# A nanobody on the strand face of a cupin barrel domain

The surface covered here is a patch of neighboring strands and loops that offers exposed backbone, greasy side chains and a few charges. It belongs to a cupin 2 conserved barrel domain-containing protein, a member of a family named for its barrel of β-strands. The binder is a nanobody. Every structure and every binding result below was computed from modeled complexes, and none was measured.

Target sequence: MMKVEPKQFGKLNGSLYSFEEVGDTLPMHDHSEGGVHVTFILSGSFRIHGGGWEMVSKAGAFIDWEPGQFHEFIALEPNSRCLNVLKNVLPIVEPFPPGA

Starting nanobody sequence: EVQLVESGGGLVQPGGSLRLSCAASGRGFGTLSMAWFRQAPGQEREFVAGIDHSGLDFLYADSVRGRFTNSRDNSKNTLYLQMNSLRAEDTAVYYCAASLSPNLFDLFRNPGDAYWGQGTLVTVSS

Backbone model:
């Protein structure tokens, strides 16, 4: 069974994905609307695939995704875990002026 | 500057196996992401398999998944491609490529700034 826990690191948001059994899957998806993100492989290992490619990633690795890059994760070991963290790569909206 | 020399190509029957090697010299091997590309006659060069500098990320084209395994030995400055269950469509000149980019998808998508070897011919024929 795959489980998701929201995580926050100050102003950064993330999600911790825990895959209990070999073959547990995070289905094909992308992040084209929210911005870019990075995935850290915390334990175990994964098969990850998208359009025309397959990746195997082991604990200690990270993947820096581009917007619109479809991917699906499949656990290759029991208790595989990865952390997805959203990056803020767009300009920050300027705050309102004082006394506005 | 990185110099790359491929070896291990040859003639093999369908269903057979070969192991390609790529010896690297020059810039520190442990800082390089590395990959194999191949080119059949009359076709564009295509990505086959890559491995990042840490040896923790392995990227494969769909056409070779489950059949080819990429590995590296940093003590020998050598990249390997184990090719199993070979098919006629695997016939090509195989090239080793190296990049300073830590992101394997840069090599996959835009290999133009990579260092390249001279290639080794693999022929799969009955």
């Amino acid at each position: 069974m795959m489980k998701v826990e929201p995580k926050q690191f100050g102003k950064l948001n993330g999600s911790l994905y825990s895959f209990e059994e070999v073959g547990d899957t995070l289905p094909m998806h992308d992040h084209s609307e929210g911005g870019v993100h990075v995935t850290f492989i915390l334990s175990g290992s994964f098969r990850i695939h998208g359009g025309g490619w397959e990746m195997v990633s082991k604990a200690g690795a990270f993947i820096d995704w581009e917007p619109g890059q479809f991917h699906e994760f499949i656990a290759l070991e029991p208790n595989s875990r990865c952390l997805n963290v959203l990056k803020n790569v767009l300009p920050i909206v300027e705050p309102f002026p004082p006394g506005a | 500057e990185v110099q790359l020399v491929e070896s291990g190509g040859g003639l093999v029957q369908p269903g057979g196996s070969l192991r390609l090697s790529c010896a690297a010299s020059g810039r520190g091997f442990g800082t390089l992401s590395m990959a194999w590309f191949r080119q059949a006659p009359g076709q564009e060069r295509e990505f086959v398999a890559g491995i990042d500098h840490s040896g923790l990320d392995f990227l494969y084209a769909d056409s070779v998944r489950g059949r080819f395994t990429n590995s590296r030995d940093n003590s020998k400055n050598t990249l390997y491609l184990q090719m199993n269950s070979l098919r006629a469509e695997d016939t090509a000149v195989y090239y080793c490529a190296a990049s300073l980019s830590p992101n394997l998808f840069d090599l996959f998508r835009n290999p133009g700034d990579a260092y390249w070897g001279q290639g080794t011919l693999v022929t799969v024929s009955s």

Both chains are numbered sequentially, so the nanobody positions follow no antibody scheme. At the start, nanobody residues Leu56, Phe58, Tyr60 and Asp62 form backbone hydrogen bonds with target residues Lys58, Val56, Glu54 and Gly52. Nanobody Arg65 forms a salt bridge with target Glu54. From CDR3, the third binding loop, Phe105 and Phe108 reach target Trp53. This design is the first reference.

## 1. L56E with F108V

Leu56, in CDR2, rests on target Gly60 and Ala61 as well as pairing with Lys58 through its backbone. Phe108, in CDR3, covers target Trp53. The mutations put a negative charge at the first site and a smaller greasy side chain at the second.

The double mutant is a poorer predicted binder, and the reference stands. Its modeled interface is too uncertain to read new contacts. Lost greasy contact is a plausible cause, but the pair cannot be separated.

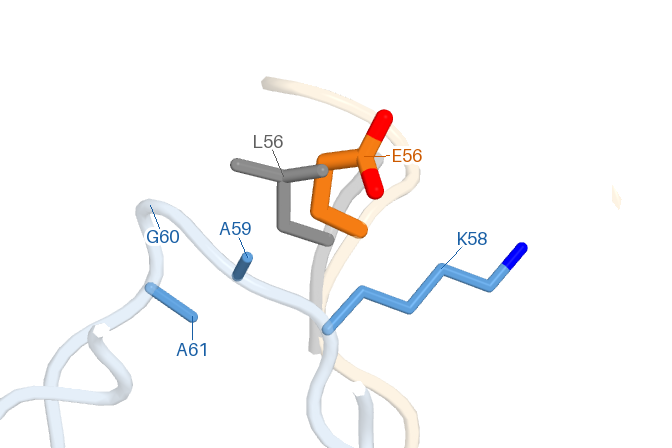
L56E, with the old side chain in gray, the new one in orange and target residues Lys58, Ala59, Gly60 and Ala61 in blue, laid onto the earlier design's pose. Here and below, any dashes link polar atoms that lie close in one sampled model; the description keeps to bonds found in a majority of the models.

## 2. L56F

Here Leu56 changes alone, to a larger aromatic residue facing the same small target residues, Gly60 and Ala61.

The mutation is predicted to impair binding, so Leu56 stays. The model does not place Phe56 reliably. Its extra bulk may suit this spot badly.

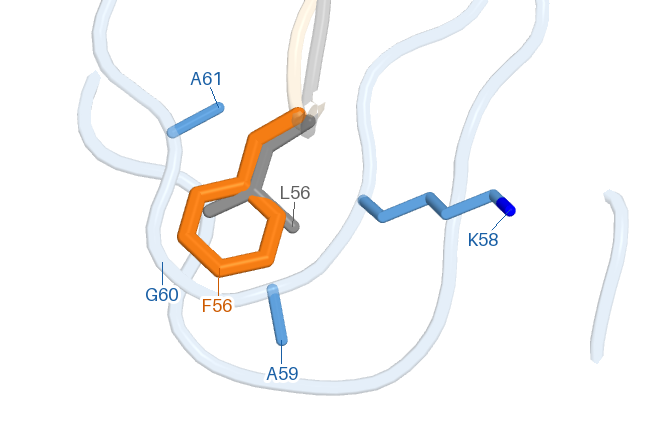
L56F beside target residues Lys58, Ala59, Gly60 and Ala61.

## 3. F105M with R109H

Phe105, in CDR3, lies against target Trp53, Met55 and Trp65. Arg109, later in the same loop, only grazes target Glu66 and Gln69. Met keeps the first site greasy but not aromatic, while His shortens the second side chain and weakens its positive charge.

This mutant scores below the reference, which is unchanged. No trustworthy new contacts emerge from the model. Either mutation could be responsible.

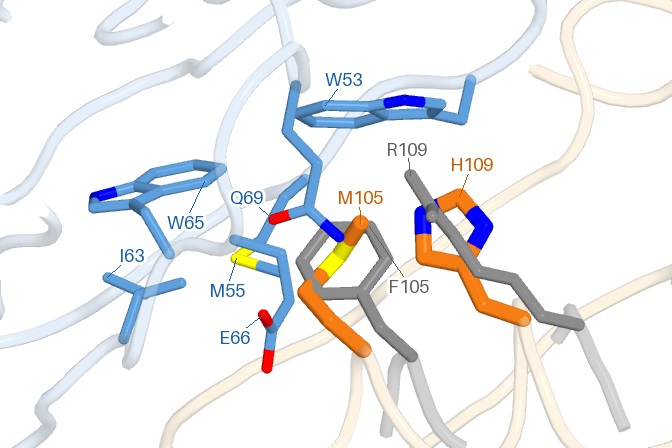
F105M and R109H near target residues Trp53, Met55, Ile63, Trp65, Glu66 and Gln69.

## 4. F108L with R109H

R109H returns, now beside a change at Phe108, the residue that covers target Trp53. Leu is still greasy but lacks the aromatic ring.

Predicted binding is weaker again, and neither mutation is kept. The new interface is not resolved with confidence. R109H is common to this mutant and the previous one, which makes it a suspect but does not prove its role.

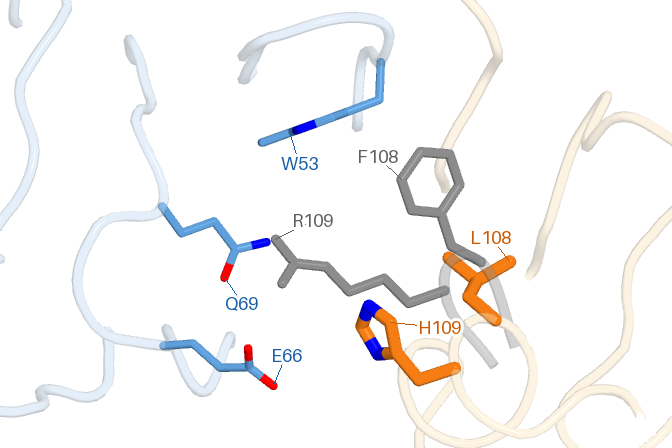
R109H and F108L near target residues Trp53, Glu66 and Gln69, laid onto the earlier design's pose.

## 5. L59Y

Leu59, in CDR2, nestles against target Trp53 and Met55. Tyr is larger and brings a polar hydroxyl group.

The mutant is a poorer predicted binder, and Leu59 remains in the reference. How Tyr59 would sit is unclear from the model. The added size or polarity may be unwelcome beside these greasy neighbors.

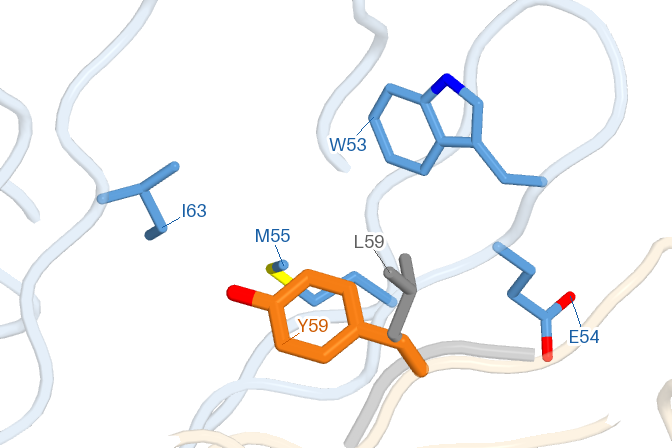
L59Y near target residues Trp53, Glu54, Met55 and Ile63, laid onto the earlier design's pose.

## 6. R109Q

Arg109 now changes alone. It has only slight contact with target Glu66 and Gln69, and Gln replaces its positive charge with a neutral polar group.

The mutation is predicted to impair binding, and Arg109 is retained. The modeled contacts of Gln109 cannot be relied on. Losing a positive charge near Glu66 may contribute, though the original contact was too slight to make this a firm explanation.

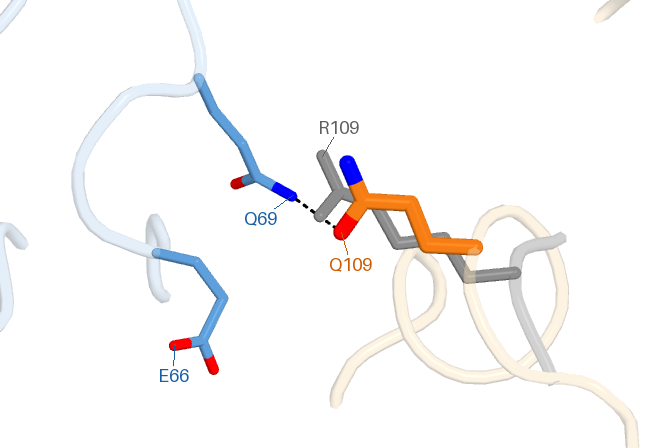
R109Q near target residues Glu66 and Gln69.

## 7. R109K

At the same position, Lys keeps the positive charge on a differently shaped side chain.

Predicted binding is about level with the reference, which is left as it was. Lys109 makes only a glancing contact with target Gln69. Elsewhere, nanobody Arg65 no longer sits close to the like-charged target Arg47. Retaining the positive charge may be why this swap is tolerated.

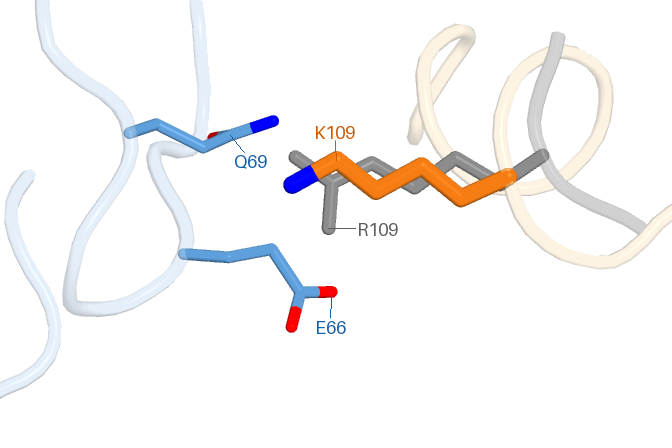
R109K near target residues Glu66 and Gln69.

## 8. F105Y

Phe105 fills a greasy site formed by target Trp53, Met55 and Trp65. Tyr keeps the ring and adds a hydroxyl group.

This mutant scores below the reference, so Phe105 stays. The model leaves the new contacts unsettled. A likely reason is that the added polar group is poorly matched to greasy surroundings.

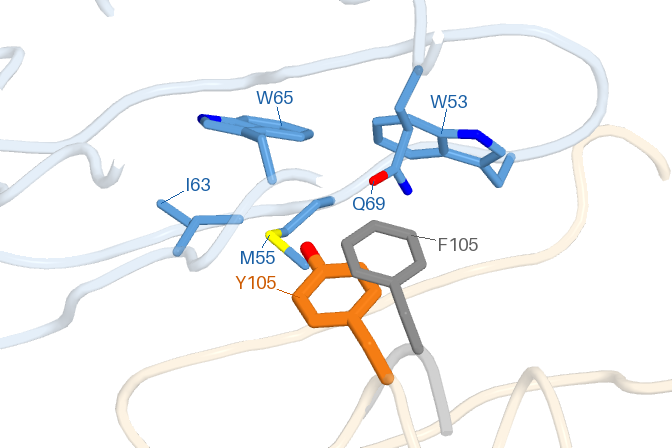
F105Y near target residues Trp53, Met55, Ile63, Trp65 and Gln69, laid onto the earlier design's pose.

## 9. P102K with L107W

Pro102 and Leu107 both belong to CDR3, and neither has a lasting contact with the target. The mutations replace a rigid residue with a flexible, positively charged one, and a greasy side chain with a large aromatic one.

Predicted binding is far stronger, and both mutations are carried forward in the new reference. Yet neither Lys102 nor Trp107 gains a steady target contact. Arg65 moves out of the neighborhood of target Arg47, but the same change accompanied R109K without a benefit. The direct contacts therefore do not explain the gain; an effect on the shape of CDR3 is possible, and the two contributions remain unseparated.

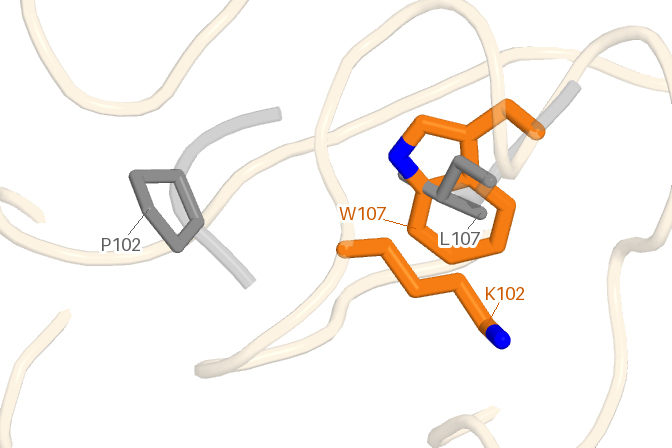
P102K and L107W, with the old binder laid onto the new pose and no target residue close enough to be drawn.

## 10. D57V

Asp57, in CDR2, hydrogen-bonds to target Ser57. Val removes both the charge and the means to make that bond.

The mutant is a better predicted binder and becomes the reference, now carrying P102K, L107W and D57V. Val57 lies against target Met55 and Ser57. Greasy contact with Met55 may more than repay the lost hydrogen bond.

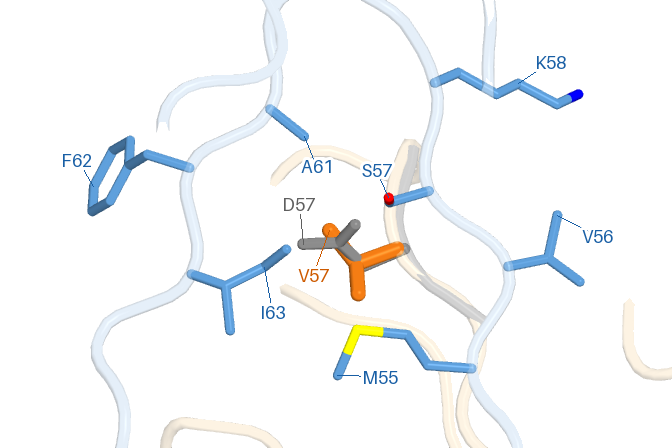
D57V near target residues Met55, Val56, Ser57, Lys58, Ala61, Phe62 and Ile63.

## 11. L56I with L59I

In the current reference, Leu56 touches target Lys58, Gly60 and Ala61, while Leu59 touches Trp53 and Met55. Ile is equally greasy but branches closer to the backbone.

Together the mutations are predicted to impair binding, and both Leu residues stay. Ile56 keeps its backbone hydrogen bond with Lys58 and its contact with Gly60 and Ala61, but loses side-chain contact with Lys58. Ile59 keeps Trp53 and loses Met55. The changed side-chain shape may cost contact, though the share of each site is unknown.

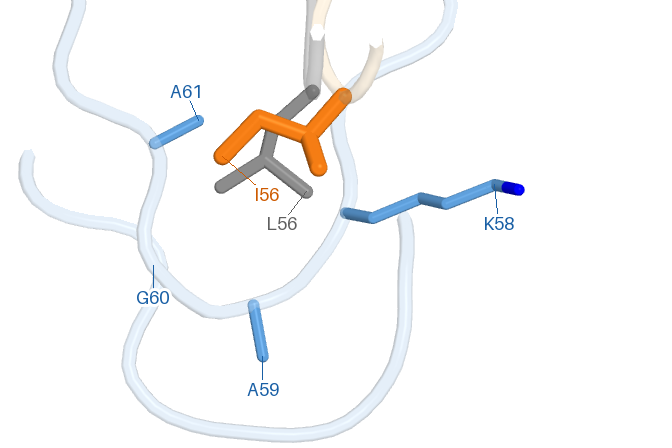
L56I near target residues Lys58, Ala59, Gly60 and Ala61.

## 12. L59Y

This mutation appears again, now on the improved reference. Leu59 still lies against target Trp53 and Met55.

The predicted loss is large this time, and Leu59 is kept. The model again gives no dependable placement for Tyr59. As before, its greater size or its polar group may be the problem.

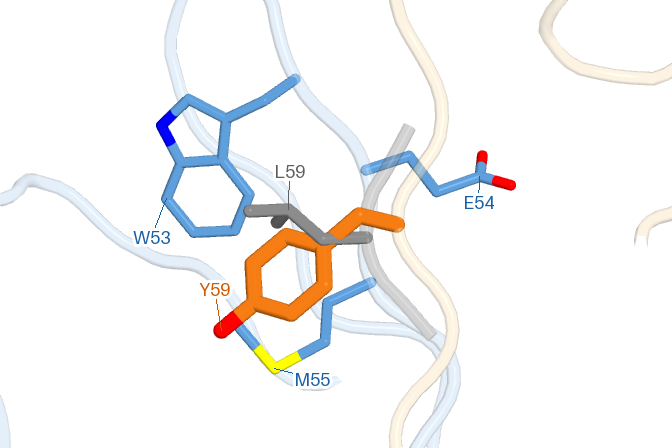
L59Y near target residues Trp53, Glu54 and Met55.

## 13. R109Y

In this reference, Arg109 forms a salt bridge with target Glu66. Tyr is neutral and aromatic, so it cannot replace that bridge.

Even so, the mutant scores much the same as the reference, which is not changed. Tyr109 has no lasting target contact. The salt bridge seems to add little here, and loss of charge alone cannot account for every result at this position.

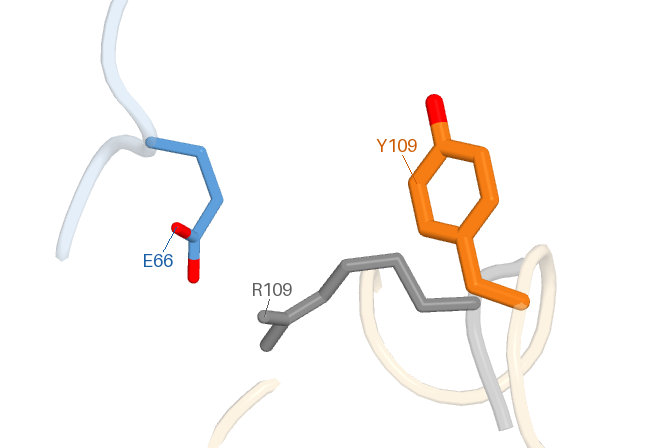
R109Y near target residue Glu66.

## 14. V57Y with N103K

Val57 touches target Met55 and Ser57, and Asn103, in CDR3, just reaches Glu66. The mutations bring a bulky aromatic residue to the first site and a positive charge to the second.

The double mutant is a far poorer predicted binder, and neither change is kept. Its new contacts cannot be read with confidence. Tyr may be too large for the site that accepts Val, but the pairing leaves the cause open.

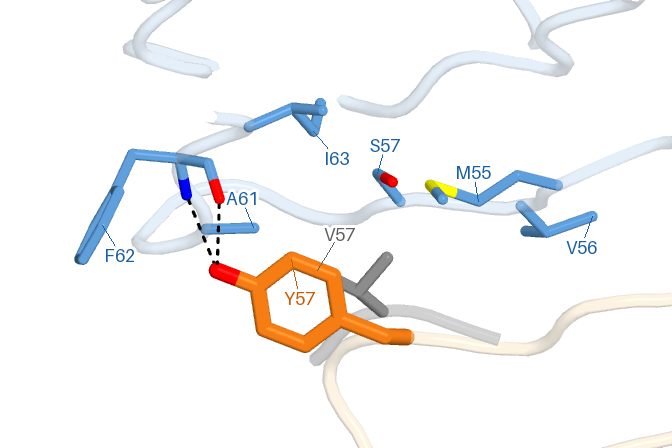
V57Y near target residues Met55, Val56, Ser57, Ala61, Phe62 and Ile63.

## 15. V57N

Val57 has its greasy contact with Met55 and sits beside Ser57, without a hydrogen bond to either. Asn is compact and polar but uncharged.

The mutation is predicted to improve binding, and the reference now carries P102K, L107W and Asn57. Asn57 stays against Met55, while its side chain hydrogen-bonds to Ser57 and to the backbone of target Phe62. Asp62 of the nanobody loses its contact with target Trp53. A small polar side chain that bonds without giving up Met55 is a reasonable explanation for the gain.

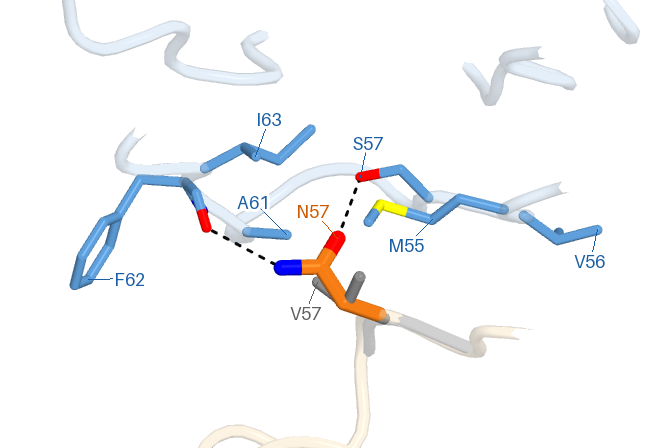
V57N near target residues Met55, Val56, Ser57, Ala61, Phe62 and Ile63.

## 16. D52M

Asp52, in CDR2, has no steady contact with the target. Met exchanges its charge for a longer, greasy side chain.

Predicted binding is weaker, and Asp52 is retained. Met52 finds no steady contact either, while Asn57 loses its contact with target Met55. The mutation may act indirectly by disturbing Asn57.

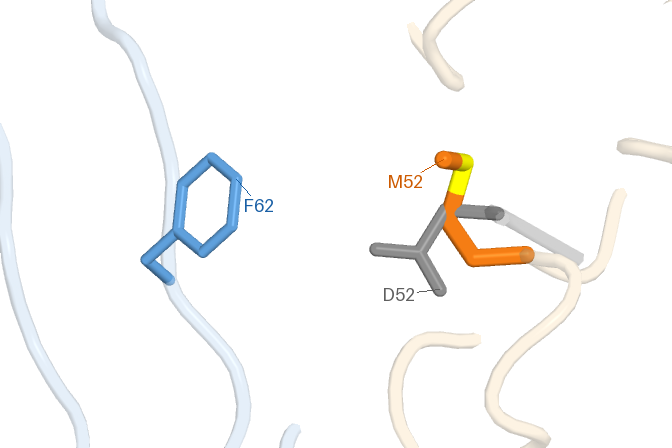
D52M near target residue Phe62.

## 17. S54T with F105L

Ser54, in CDR2, has no lasting target contact. Phe105 now touches target Gln69 as well as Trp53, Met55 and Trp65. Thr is a slightly larger polar residue, and Leu is greasy without a ring.

The mutant is on a par with the reference in predicted binding, and the reference does not change. Leu105 preserves all four contacts. Asp62 and Phe108 touch Trp53, and the Asn103 side chain hydrogen-bonds to the backbone of target Asp64, but Arg109 loses its salt bridge with Glu66. Leu's greasy character may be enough at position 105, although the paired change leaves some doubt.

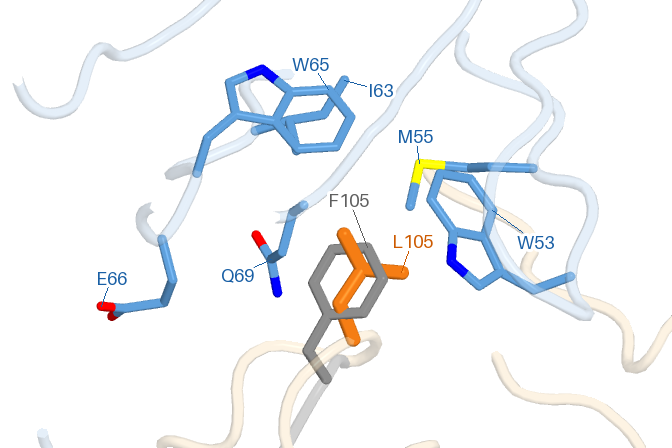
F105L near target residues Trp53, Met55, Ile63, Trp65, Glu66 and Gln69.

## 18. R109Y

The same Tyr swap now meets a reference with Asn57. Arg109 again bridges to target Glu66.

The mutation makes no clear difference to predicted binding, and Arg109 stays. Tyr109 lightly touches target Gly51, Trp53 and Gln69, while Phe108 gains contact with Gly52 and Trp53. These new contacts may offset the lost salt bridge.

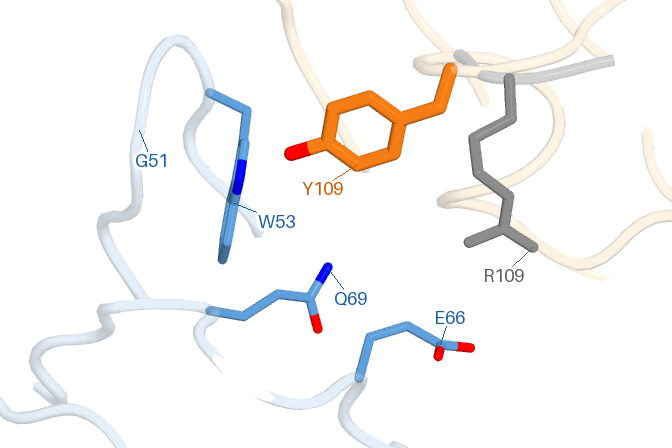
R109Y near target residues Gly51, Trp53, Glu66 and Gln69.

## The final design

The best design carries P102K, L107W and, relative to the start, D57N. It is predicted to bind far more strongly than the starting nanobody, and its modeled interface is confident.

Final nanobody sequence: EVQLVESGGGLVQPGGSLRLSCAASGRGFGTLSMAWFRQAPGQEREFVAGIDHSGLNFLYADSVRGRFTNSRDNSKNTLYLQMNSLRAEDTAVYYCAASLSKNLFDWFRNPGDAYWGQGTLVTVSS

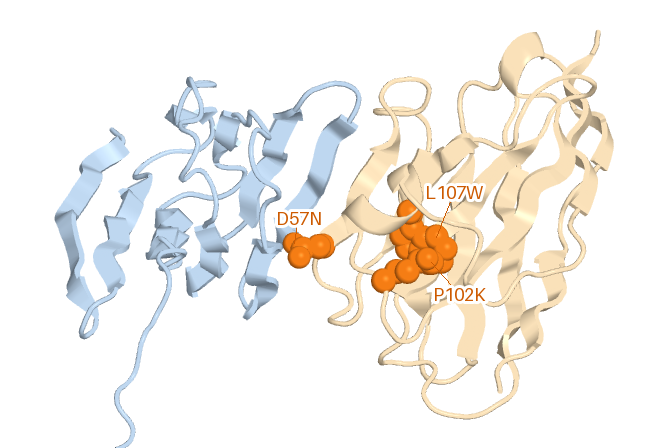
The whole final complex, with the target in pale blue, the binder in pale orange and the side chains that differ from the start as orange spheres.

## What this target wants from a binder

The predictions favor a CDR2 segment that runs along the target's backbone from Gly52 to Lys58, with compact side chains around it. Leu is the best choice tried at nanobody positions 56 and 59. Phe56 is unfavorable on its own, as is Tyr59 in two backgrounds; the Ile swaps were only seen together. In the framework, Arg65 pairs with target Glu54, a sensible contact to preserve, although no mutation examined it.

Position 57 favors a small side chain that reaches Met55 and also hydrogen-bonds to Ser57 and the Phe62 backbone. Asn does both and outranks Val, which in turn outranks Asp. Bulky Tyr is best avoided there, with the caution that it was paired with N103K.

In CDR3, position 105 favors a greasy side chain against Trp53, Met55 and Trp65. Phe serves well, Leu appears acceptable, and the added hydroxyl of Tyr is unfavorable. Phe108 is also worth keeping, though its replacements never appeared alone. Position 109 is more forgiving: Arg, Lys and Tyr give similar predictions in the backgrounds where they were compared, whereas Gln is worse.

Residues away from the interface matter too. P102K with L107W brings a large predicted gain without steady target contacts, and D52M brings a loss from a similarly remote site. The predictions therefore favor keeping the Lys102 and Trp107 pair together and leaving Asp52 in place.